# Binding an exposed strand edge on a Polynucleobacter nucleotidyltransferase

An exposed strand edge offers backbone hydrogen bonds only to a partner that lines up with it, and that partner's side chains must also suit the hydrophobic and charged groups on either side. Here a 67-residue minibinder meets such a site on a nucleotidyltransferase family protein from Polynucleobacter. Every structure is predicted and every binding outcome is inferred from those predictions, with nothing measured.

Target sequence: MTSLRKPSNLRLAIVLLAAGEGSRMGSVPKALLQKDGKTLLERFCTTVKGLHPVEFVVITGFHATPIEQELNRLAKLMDLSITIMHNQNASTGQASSVRLALESLKNEFDVVAMCLSDQPQIGEDELIALLNQFVDREPNQDVVMPIVSGQRGNPVLFSRKAVEEMLQIPGMVCRSFTDKNPNRVKIFNSDNDAYVLDVDTDADIQRLGITRD

Starting binder: MSEVIRKIRDLIRRFPRSARYLVFGIRPGGNYTSLAAYPANSEEQLDAVLERVRSLDYDYKIIVRLR

This is the structural model for those sequences.
Amino acid sequence: MTSLRKPSNLRLAIVLLAAGEGSRMGSVPKALLQKDGKTLLERFCTTVKGLHPVEFVVITGFHATPIEQELNRLAKLMDLSITIMHNQNASTGQASSVRLALESLKNEFDVVAMCLSDQPQIGEDELIALLNQFVDREPNQDVVMPIVSGQRGNPVLFSRKAVEEMLQIPGMVCRSFTDKNPNRVKIFNSDNDAYVLDVDTDADIQRLGITRD
Amino acid sequence: MSEVIRKIRDLIRRFPRSARYLVFGIRPGGNYTSLAAYPANSEEQLDAVLERVRSLDYDYKIIVRLR
């Protein structure tokens, strides 16, 4: 599996959820961990630049100040338009960040990729594979979810229709919508562990060649 | 810059009125503009937002009362 082509007529929005505390590593901004001299955030923004999304939204929260400083640096470095939405309620859980993200989108997209800031191996190829699955979906499907060895992965893709429906239901978020609508979910069975690999502990840092600085 | 102004207008129009305020921080650049937005649901949250926005040294700051 090498060079897949991005679907040319699909307007892509990208959301990056970066509001977490990183509590299992002593309250660390996971997005600012480094691999090969670059923050995970820089590596993700490089992927975003290559995909040419119509909108890129980053949700910040617990570590907002240093993450927003890095985002501002990267926007300048890469000539990349970034919308930052700060979630003061991030401590209540990821659902509040997901809801804020949905509320921030301009509705000028066909599909949104809901991405996590602690998945260091998600790059352009991984997102293109998901986008091709979205193009190939059945007419009744509005969600593409990767599964690796029975484990649900990320990013998960949502159609504009799904996002509009979630916004009409108070408090509805991506996980609940997906769980309540299994017949609308296209499962992408993959052997690529990138979709389920996250950085959550100091052991993960050592294993993946990632540094705090 | 015109793209970020459109985004701000869209957010002001569309954002849920459960939020009382939207505070924006703006950093213009060459062909890009960084936009940060901070919803606040109360005066206490607004005070926290304003302190954070001040610490981040944005070029422009806008406070909008939504309700």

The binder's second strand pairs with target residues Ile82 to His86, while its two helices reach the flanking surfaces. Each variant is made from the parent, the best design so far, and all replacements are in the binder.

## 1. p.Val4Ala and p.Tyr32His

With p.Val4Ala and p.Tyr32His, the variant ranks worse than the starting design. Val4, in the first helix, has no consistent target contact, whereas Tyr32, in the second strand, rests against target Ala75, Lys76 and Asp79. The variant has no reliable bound model, leaving the responsible replacement unknown.

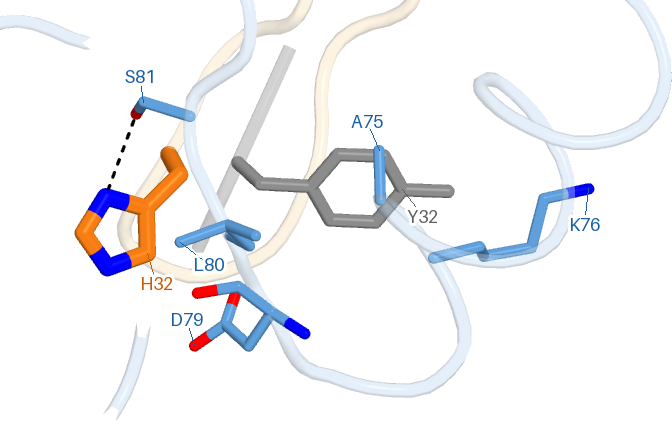
Close-up of p.Tyr32His, with the old side chain gray, the new one orange, and target residues including Ala75, Lys76 and Asp79 blue. Each close-up shows one of several predicted models, with close polar atoms joined by dashes; the description keeps to bonds found in a majority of the models.

## 2. p.Asn31Gly and p.Tyr32His

Combining p.Asn31Gly with p.Tyr32His comes out behind in the prediction. Loop residue Asn31 hydrogen-bonds to target Asp79 through both backbone and side chain. Glycine removes the side-chain amide and may loosen the entry to the strand, although the new arrangement is uncertain.

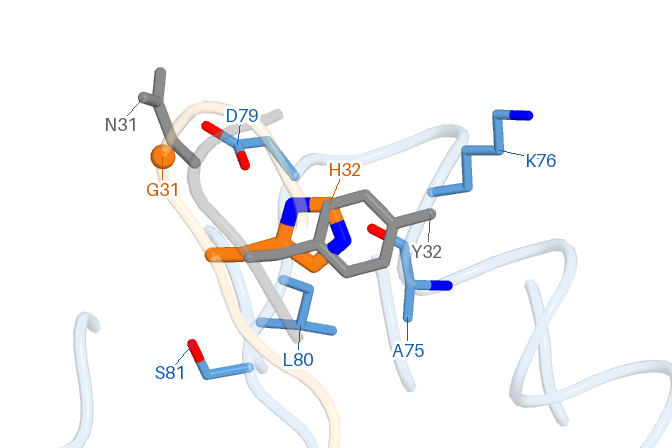
Replacements p.Asn31Gly and p.Tyr32His beside target Ala75, Lys76 and Asp79.

## 3. p.Tyr32His and p.Ala36Leu

Predicted affinity decreases sharply with p.Tyr32His and p.Ala36Leu. In the parent, the methyl of Ala36 meets target Ile84 in the middle of the paired strands. Two packing points change together, and without a dependable model their effects cannot be separated.

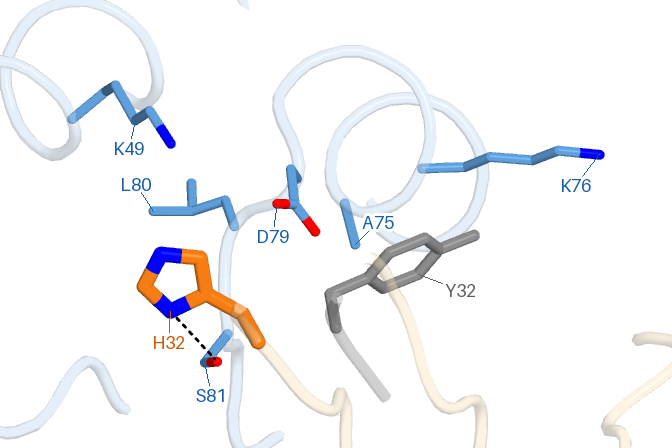
Replacement p.Tyr32His with target Ala75, Lys76 and Asp79.

## 4. p.Ala36Leu and p.Leu56Lys

The variant carrying p.Ala36Leu and p.Leu56Lys ranks far worse. It enlarges the side chain facing target Ile84 and puts a charge where binder loop residue Leu56 lies against target Thr65. Either could disturb the fit, but the binder cannot be placed reliably enough to tell.

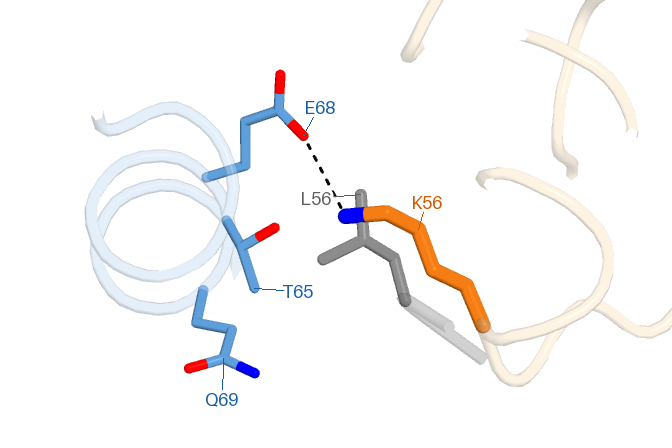
Replacement p.Leu56Lys near target Thr65, Glu68 and Gln69.

## 5. p.Lys7Asn and p.Arg52Glu

Together, p.Lys7Asn and p.Arg52Glu are predicted to diminish binding greatly. Lys7, in the first helix, forms a salt bridge with target Glu55, and Arg52, in the second, hydrogen-bonds to target Thr65. No trustworthy complex emerges. One possibility is that the charge reversal at position 52 suits the target helix bearing Glu68 poorly.

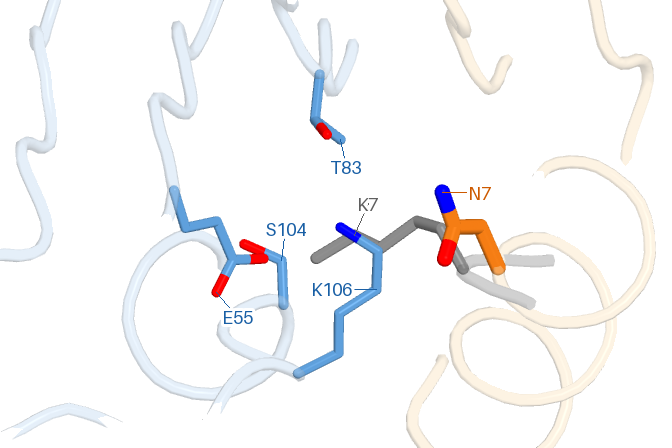
Replacement p.Lys7Asn among target Glu55, Thr83, Ser104 and Lys106.

## 6. p.Asp10Glu and p.Leu35Ala

The pair p.Asp10Glu and p.Leu35Ala comes out far behind in the prediction. Asp10, in the first helix, only grazes target Lys106, while Leu35 makes backbone hydrogen bonds with target Ile82 and Ile84. Alanine retains those backbone groups, so leucine's side chain may help support the strand. The variant's contacts are unresolved.

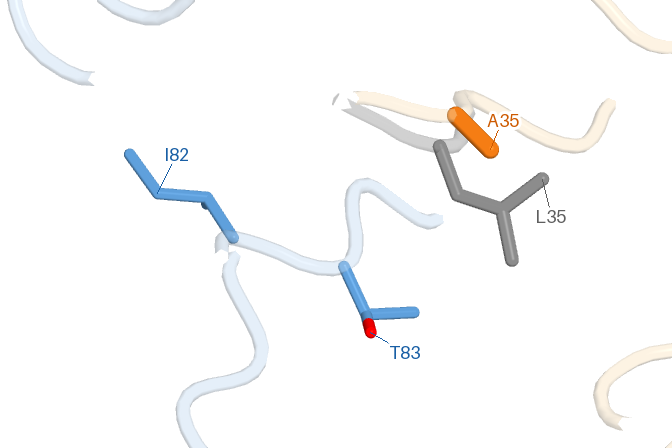
Replacement p.Leu35Ala opposite target Ile82 and Thr83.

## 7. p.Lys7Gln and p.Ser18Arg

Predicted affinity increases with p.Lys7Gln and p.Ser18Arg, and this variant becomes the parent. Gln7 gives up the salt bridge to target Glu55 but stays against Lys106. In the binder's loop, Arg18 forms a salt bridge with target Glu103, where serine had no lasting contact.

Elsewhere, binder Arg6 gains a hydrogen bond to target Asn107, and binder Arg52 a salt bridge to target Glu68. These gains plausibly outweigh the losses, though neither replacement can be credited alone.

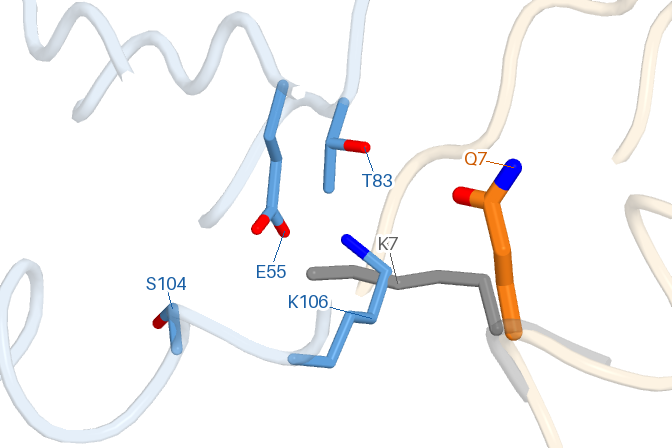
Replacement p.Lys7Gln among target Glu55, Thr83, Ser104 and Lys106.

## 8. p.Ile12Asn and p.Thr33Ile

Adding p.Ile12Asn and p.Thr33Ile gives a variant that ranks far worse than the new parent. Ile12, in the first helix, makes no regular target contact, and Thr33, in the second strand, brushes target Ser81 and Ile82. These contacts do not explain the loss of a credible complex. A polar residue at position 12 might weaken the binder's own fold.

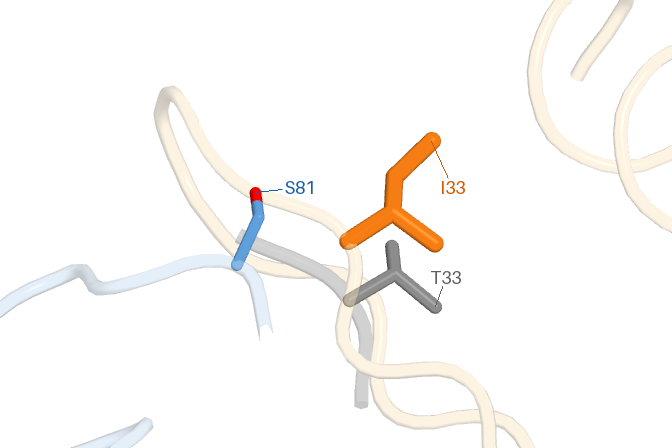
Replacement p.Thr33Ile beside target Ser81.

## 9. p.Tyr32His and p.Leu56Lys

A large decrease in predicted affinity follows p.Tyr32His and p.Leu56Lys. The parent's Tyr32 covers target Ala75, Lys76, Asp79 and Leu80, while its Leu56 only skims the target helix. Both variants containing Lys56 fare badly, but neither isolates it or yields a reliable bound model.

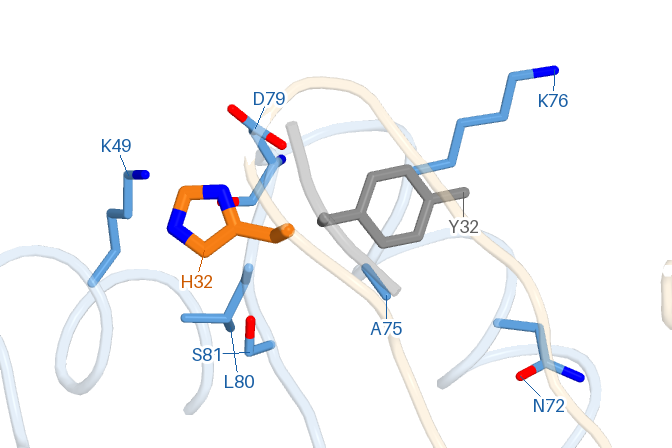
Replacement p.Tyr32His with target Ala75, Lys76, Asp79 and Leu80.

## 10. p.Asn31Gly and p.Ala36Leu

With p.Asn31Gly and p.Ala36Leu, the design comes out far behind in the prediction. The parent's Asn31 holds target Asp79 through its backbone, and its Ala36 touches target Ile84. Extra flexibility combined with extra bulk could upset strand alignment, though the modelled complex is too uncertain to show it.

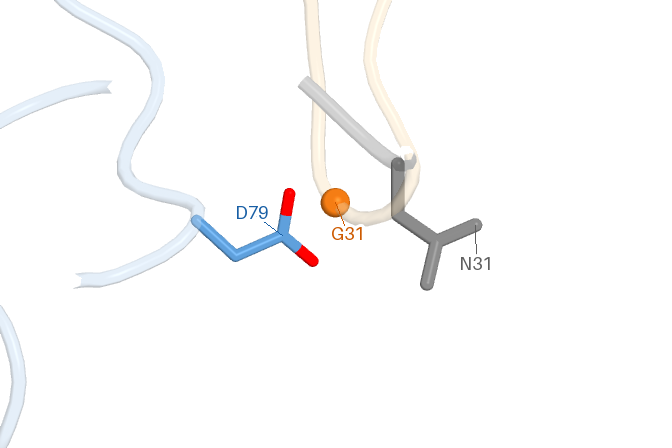
Replacement p.Asn31Gly next to target Asp79.

## 11. p.Asn31Gly and p.Tyr32His

On the current parent, p.Asn31Gly and p.Tyr32His are predicted to diminish binding substantially. Gly31 loses the backbone hydrogen bond to target Asp79, and His32 lies against target Ser81 instead of the patch tyrosine covers. Binder Ser34 trades its bond to target Asn72 for the backbone of Leu80 and Ile82, and binder Arg6 and Pro39 also lose contacts. This suggests that the start of the strand shifts when its Asp79 anchor is released.

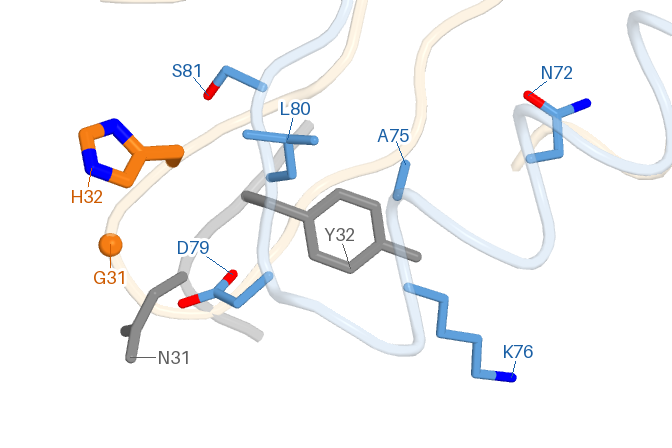
Replacements p.Asn31Gly and p.Tyr32His near target Asn72, Asp79 and Ser81.

## 12. p.Leu35Ala and p.Pro39Lys

The combination of p.Leu35Ala and p.Pro39Lys ranks far worse. At the far end of the binder's pairing strand, Pro39 sits against target Met85, and its backbone hydrogen-bonds to target Gln88. Losing proline's rigidity and leucine's bulk may leave the strand poorly organized, but no dependable structure confirms this.

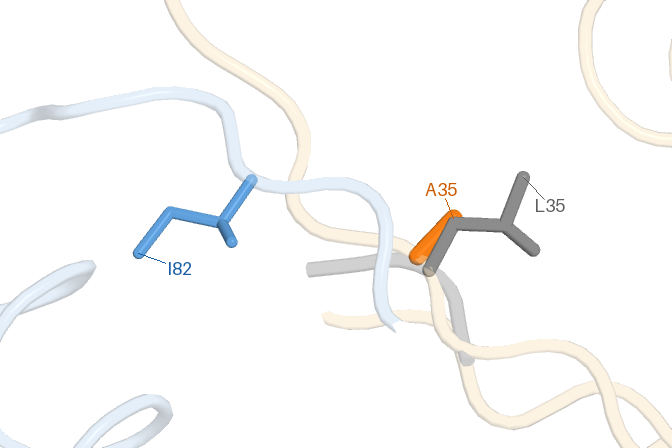
Replacement p.Leu35Ala opposite target Ile82.

## 13. p.Asp10Glu and p.Ala36Leu

Predicted affinity is essentially unchanged by p.Asp10Glu and p.Ala36Leu, so the parent stays. The longer Glu10 settles against target Lys106, Leu36 keeps the contact with target Ile84, and binder Thr33 gains a backbone hydrogen bond to target Ile82. Leucine can therefore fit at position 36, although a benefit from Glu10 could be masking a cost.

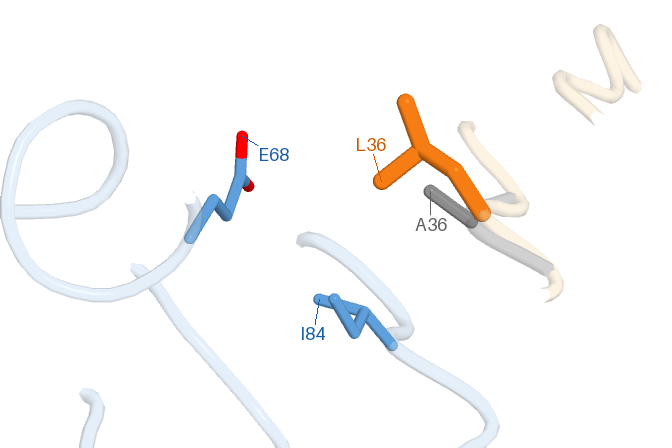
Replacement p.Ala36Leu with target Glu68 and Ile84.

## 14. p.Phe15Met and p.Ser34Asp

Introducing p.Phe15Met and p.Ser34Asp puts the variant far behind in the prediction. Loop residue Phe15 contacts target Leu100, and strand residue Ser34 hydrogen-bonds to target Asn72. The new geometry is undetermined, but losing an aromatic surface or burying a carboxylate near target Ile84 could each be costly.

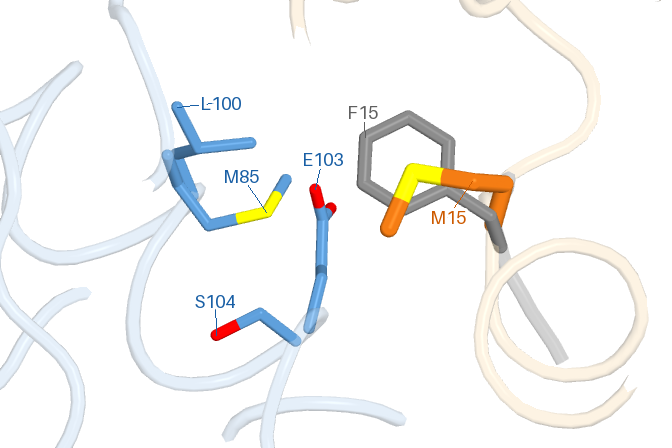
Replacement p.Phe15Met among target Met85, Leu100, Glu103 and Ser104.

## 15. p.Asp10Glu and p.Tyr32His

Together, p.Asp10Glu and p.Tyr32His are predicted to boost binding, and both are carried forward. Glu10 reaches the oppositely charged target Lys106 more fully than aspartate does. His32 keeps tyrosine's contacts and adds hydrogen bonds to target Asp79 and the backbone of Ala75, while binder Ser34 loses its bond to target Asn72.

Every earlier His32 variant ranks below its parent, so histidine's value appears to depend on its company. Here that includes Glu10 and an intact Asn31.

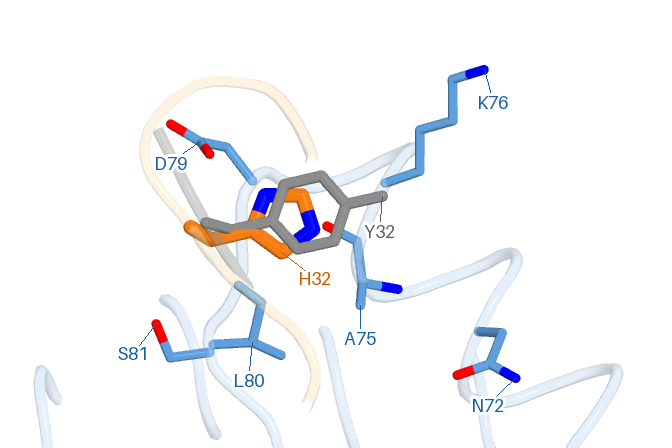
Replacement p.Tyr32His with target Asn72, Ala75, Lys76 and Asp79.

## 16. p.His32Leu and p.Ala36Trp

With p.His32Leu and p.Ala36Trp, predicted affinity decreases steeply. Leucine cannot reproduce histidine's side-chain hydrogen bonds to target Ala75 and Asp79, and tryptophan may exceed the room beside target Ile84. Both explanations are inferences, since the binder finds no well-defined placement.

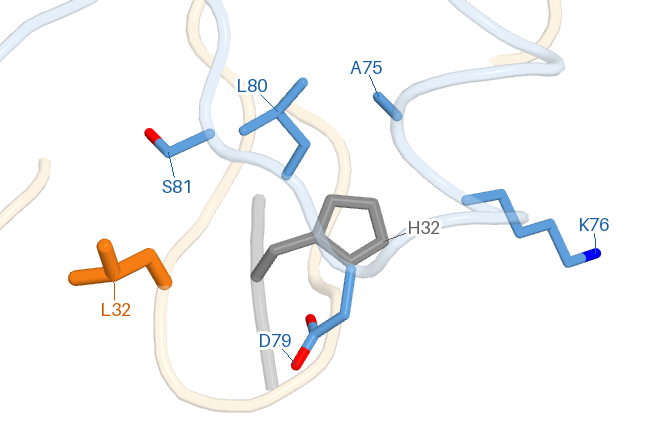
Replacement p.His32Leu beside target Ala75, Lys76 and Asp79.

## 17. p.Thr33Ile and p.Ser34Val

The variant with p.Thr33Ile and p.Ser34Val ranks far better and becomes the parent. Both old residues make only glancing contacts. Ile33 now hydrogen-bonds through its backbone to target Ser81 and Ile82, and Val34 takes over from binder Ala36 against target Ile84. Binder Arg27 and Tyr58 gain hydrogen bonds to target Asn72.

Isoleucine and valine are hydrophobic, β-branched residues that favor strands, so they probably firm up the pairing. The result also points toward p.Ile12Asn as the liability in variant 8, although the backgrounds differ.

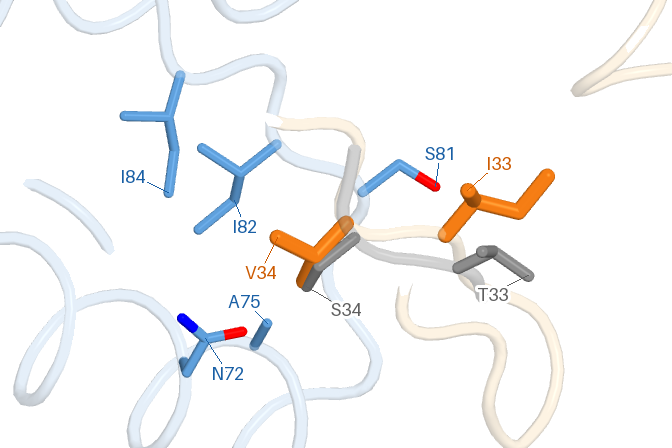
Replacements p.Thr33Ile and p.Ser34Val with target Asn72, Ser81, Ile82 and Ile84.

## The resulting design

Variant 17 is the best overall, ranking far better than the start with a confidently predicted interface. It carries p.Lys7Gln, p.Asp10Glu, p.Ser18Arg, p.Tyr32His, p.Thr33Ile and p.Ser34Val.

Final binder: MSEVIRQIRELIRRFPRRARYLVFGIRPGGNHIVLAAYPANSEEQLDAVLERVRSLDYDYKIIVRLR

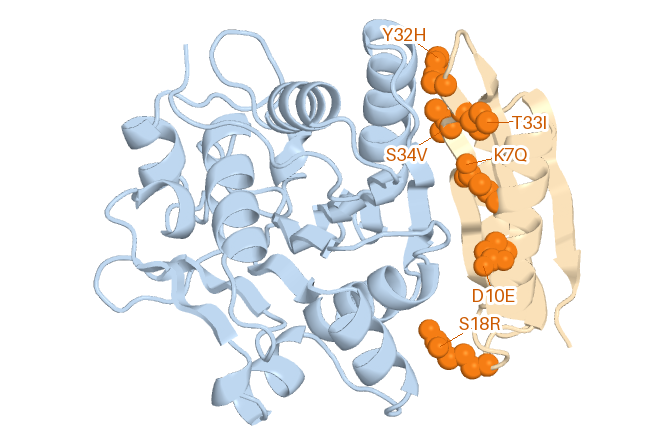
The whole final complex, with the target pale blue, the binder pale orange, and side chains that differ from the start as orange spheres.

## What this target wants from a binder

The predictions favor a well-organized strand whose backbone at binder positions 33, 35 and 37 pairs with target Ile82, Ile84 and His86. Hydrophobic β-branched side chains suit positions 33 and 34 as a pair, with Leu35 and Pro39 retained and alanine sufficient at 36. At the strand's entrance, the favored arrangement is binder Asn31 followed by a ring that packs and hydrogen-bonds near target Ala75 and Asp79, as His32 does when accompanied by Glu10.

On one flank, the best model places binder Leu11 and Phe15 against target Met85, with complementary charges nearby: binder Arg18 for target Glu103 and binder Glu10 for target Lys106. On the other, binder Arg27, Tyr38, Arg52 and Tyr58 supply hydrogen bonds to the target helix bearing Thr65, Glu68 and Asn72.

The predictions disfavor variants with glycine at binder position 31, alanine at 35, leucine at 32 together with tryptophan at 36, an acid at 34 or 52, lysine at 39 or 56, asparagine at 7 or 12, or methionine at 15. Because every replacement is tested with a partner, these cautions apply most firmly to the combinations tried.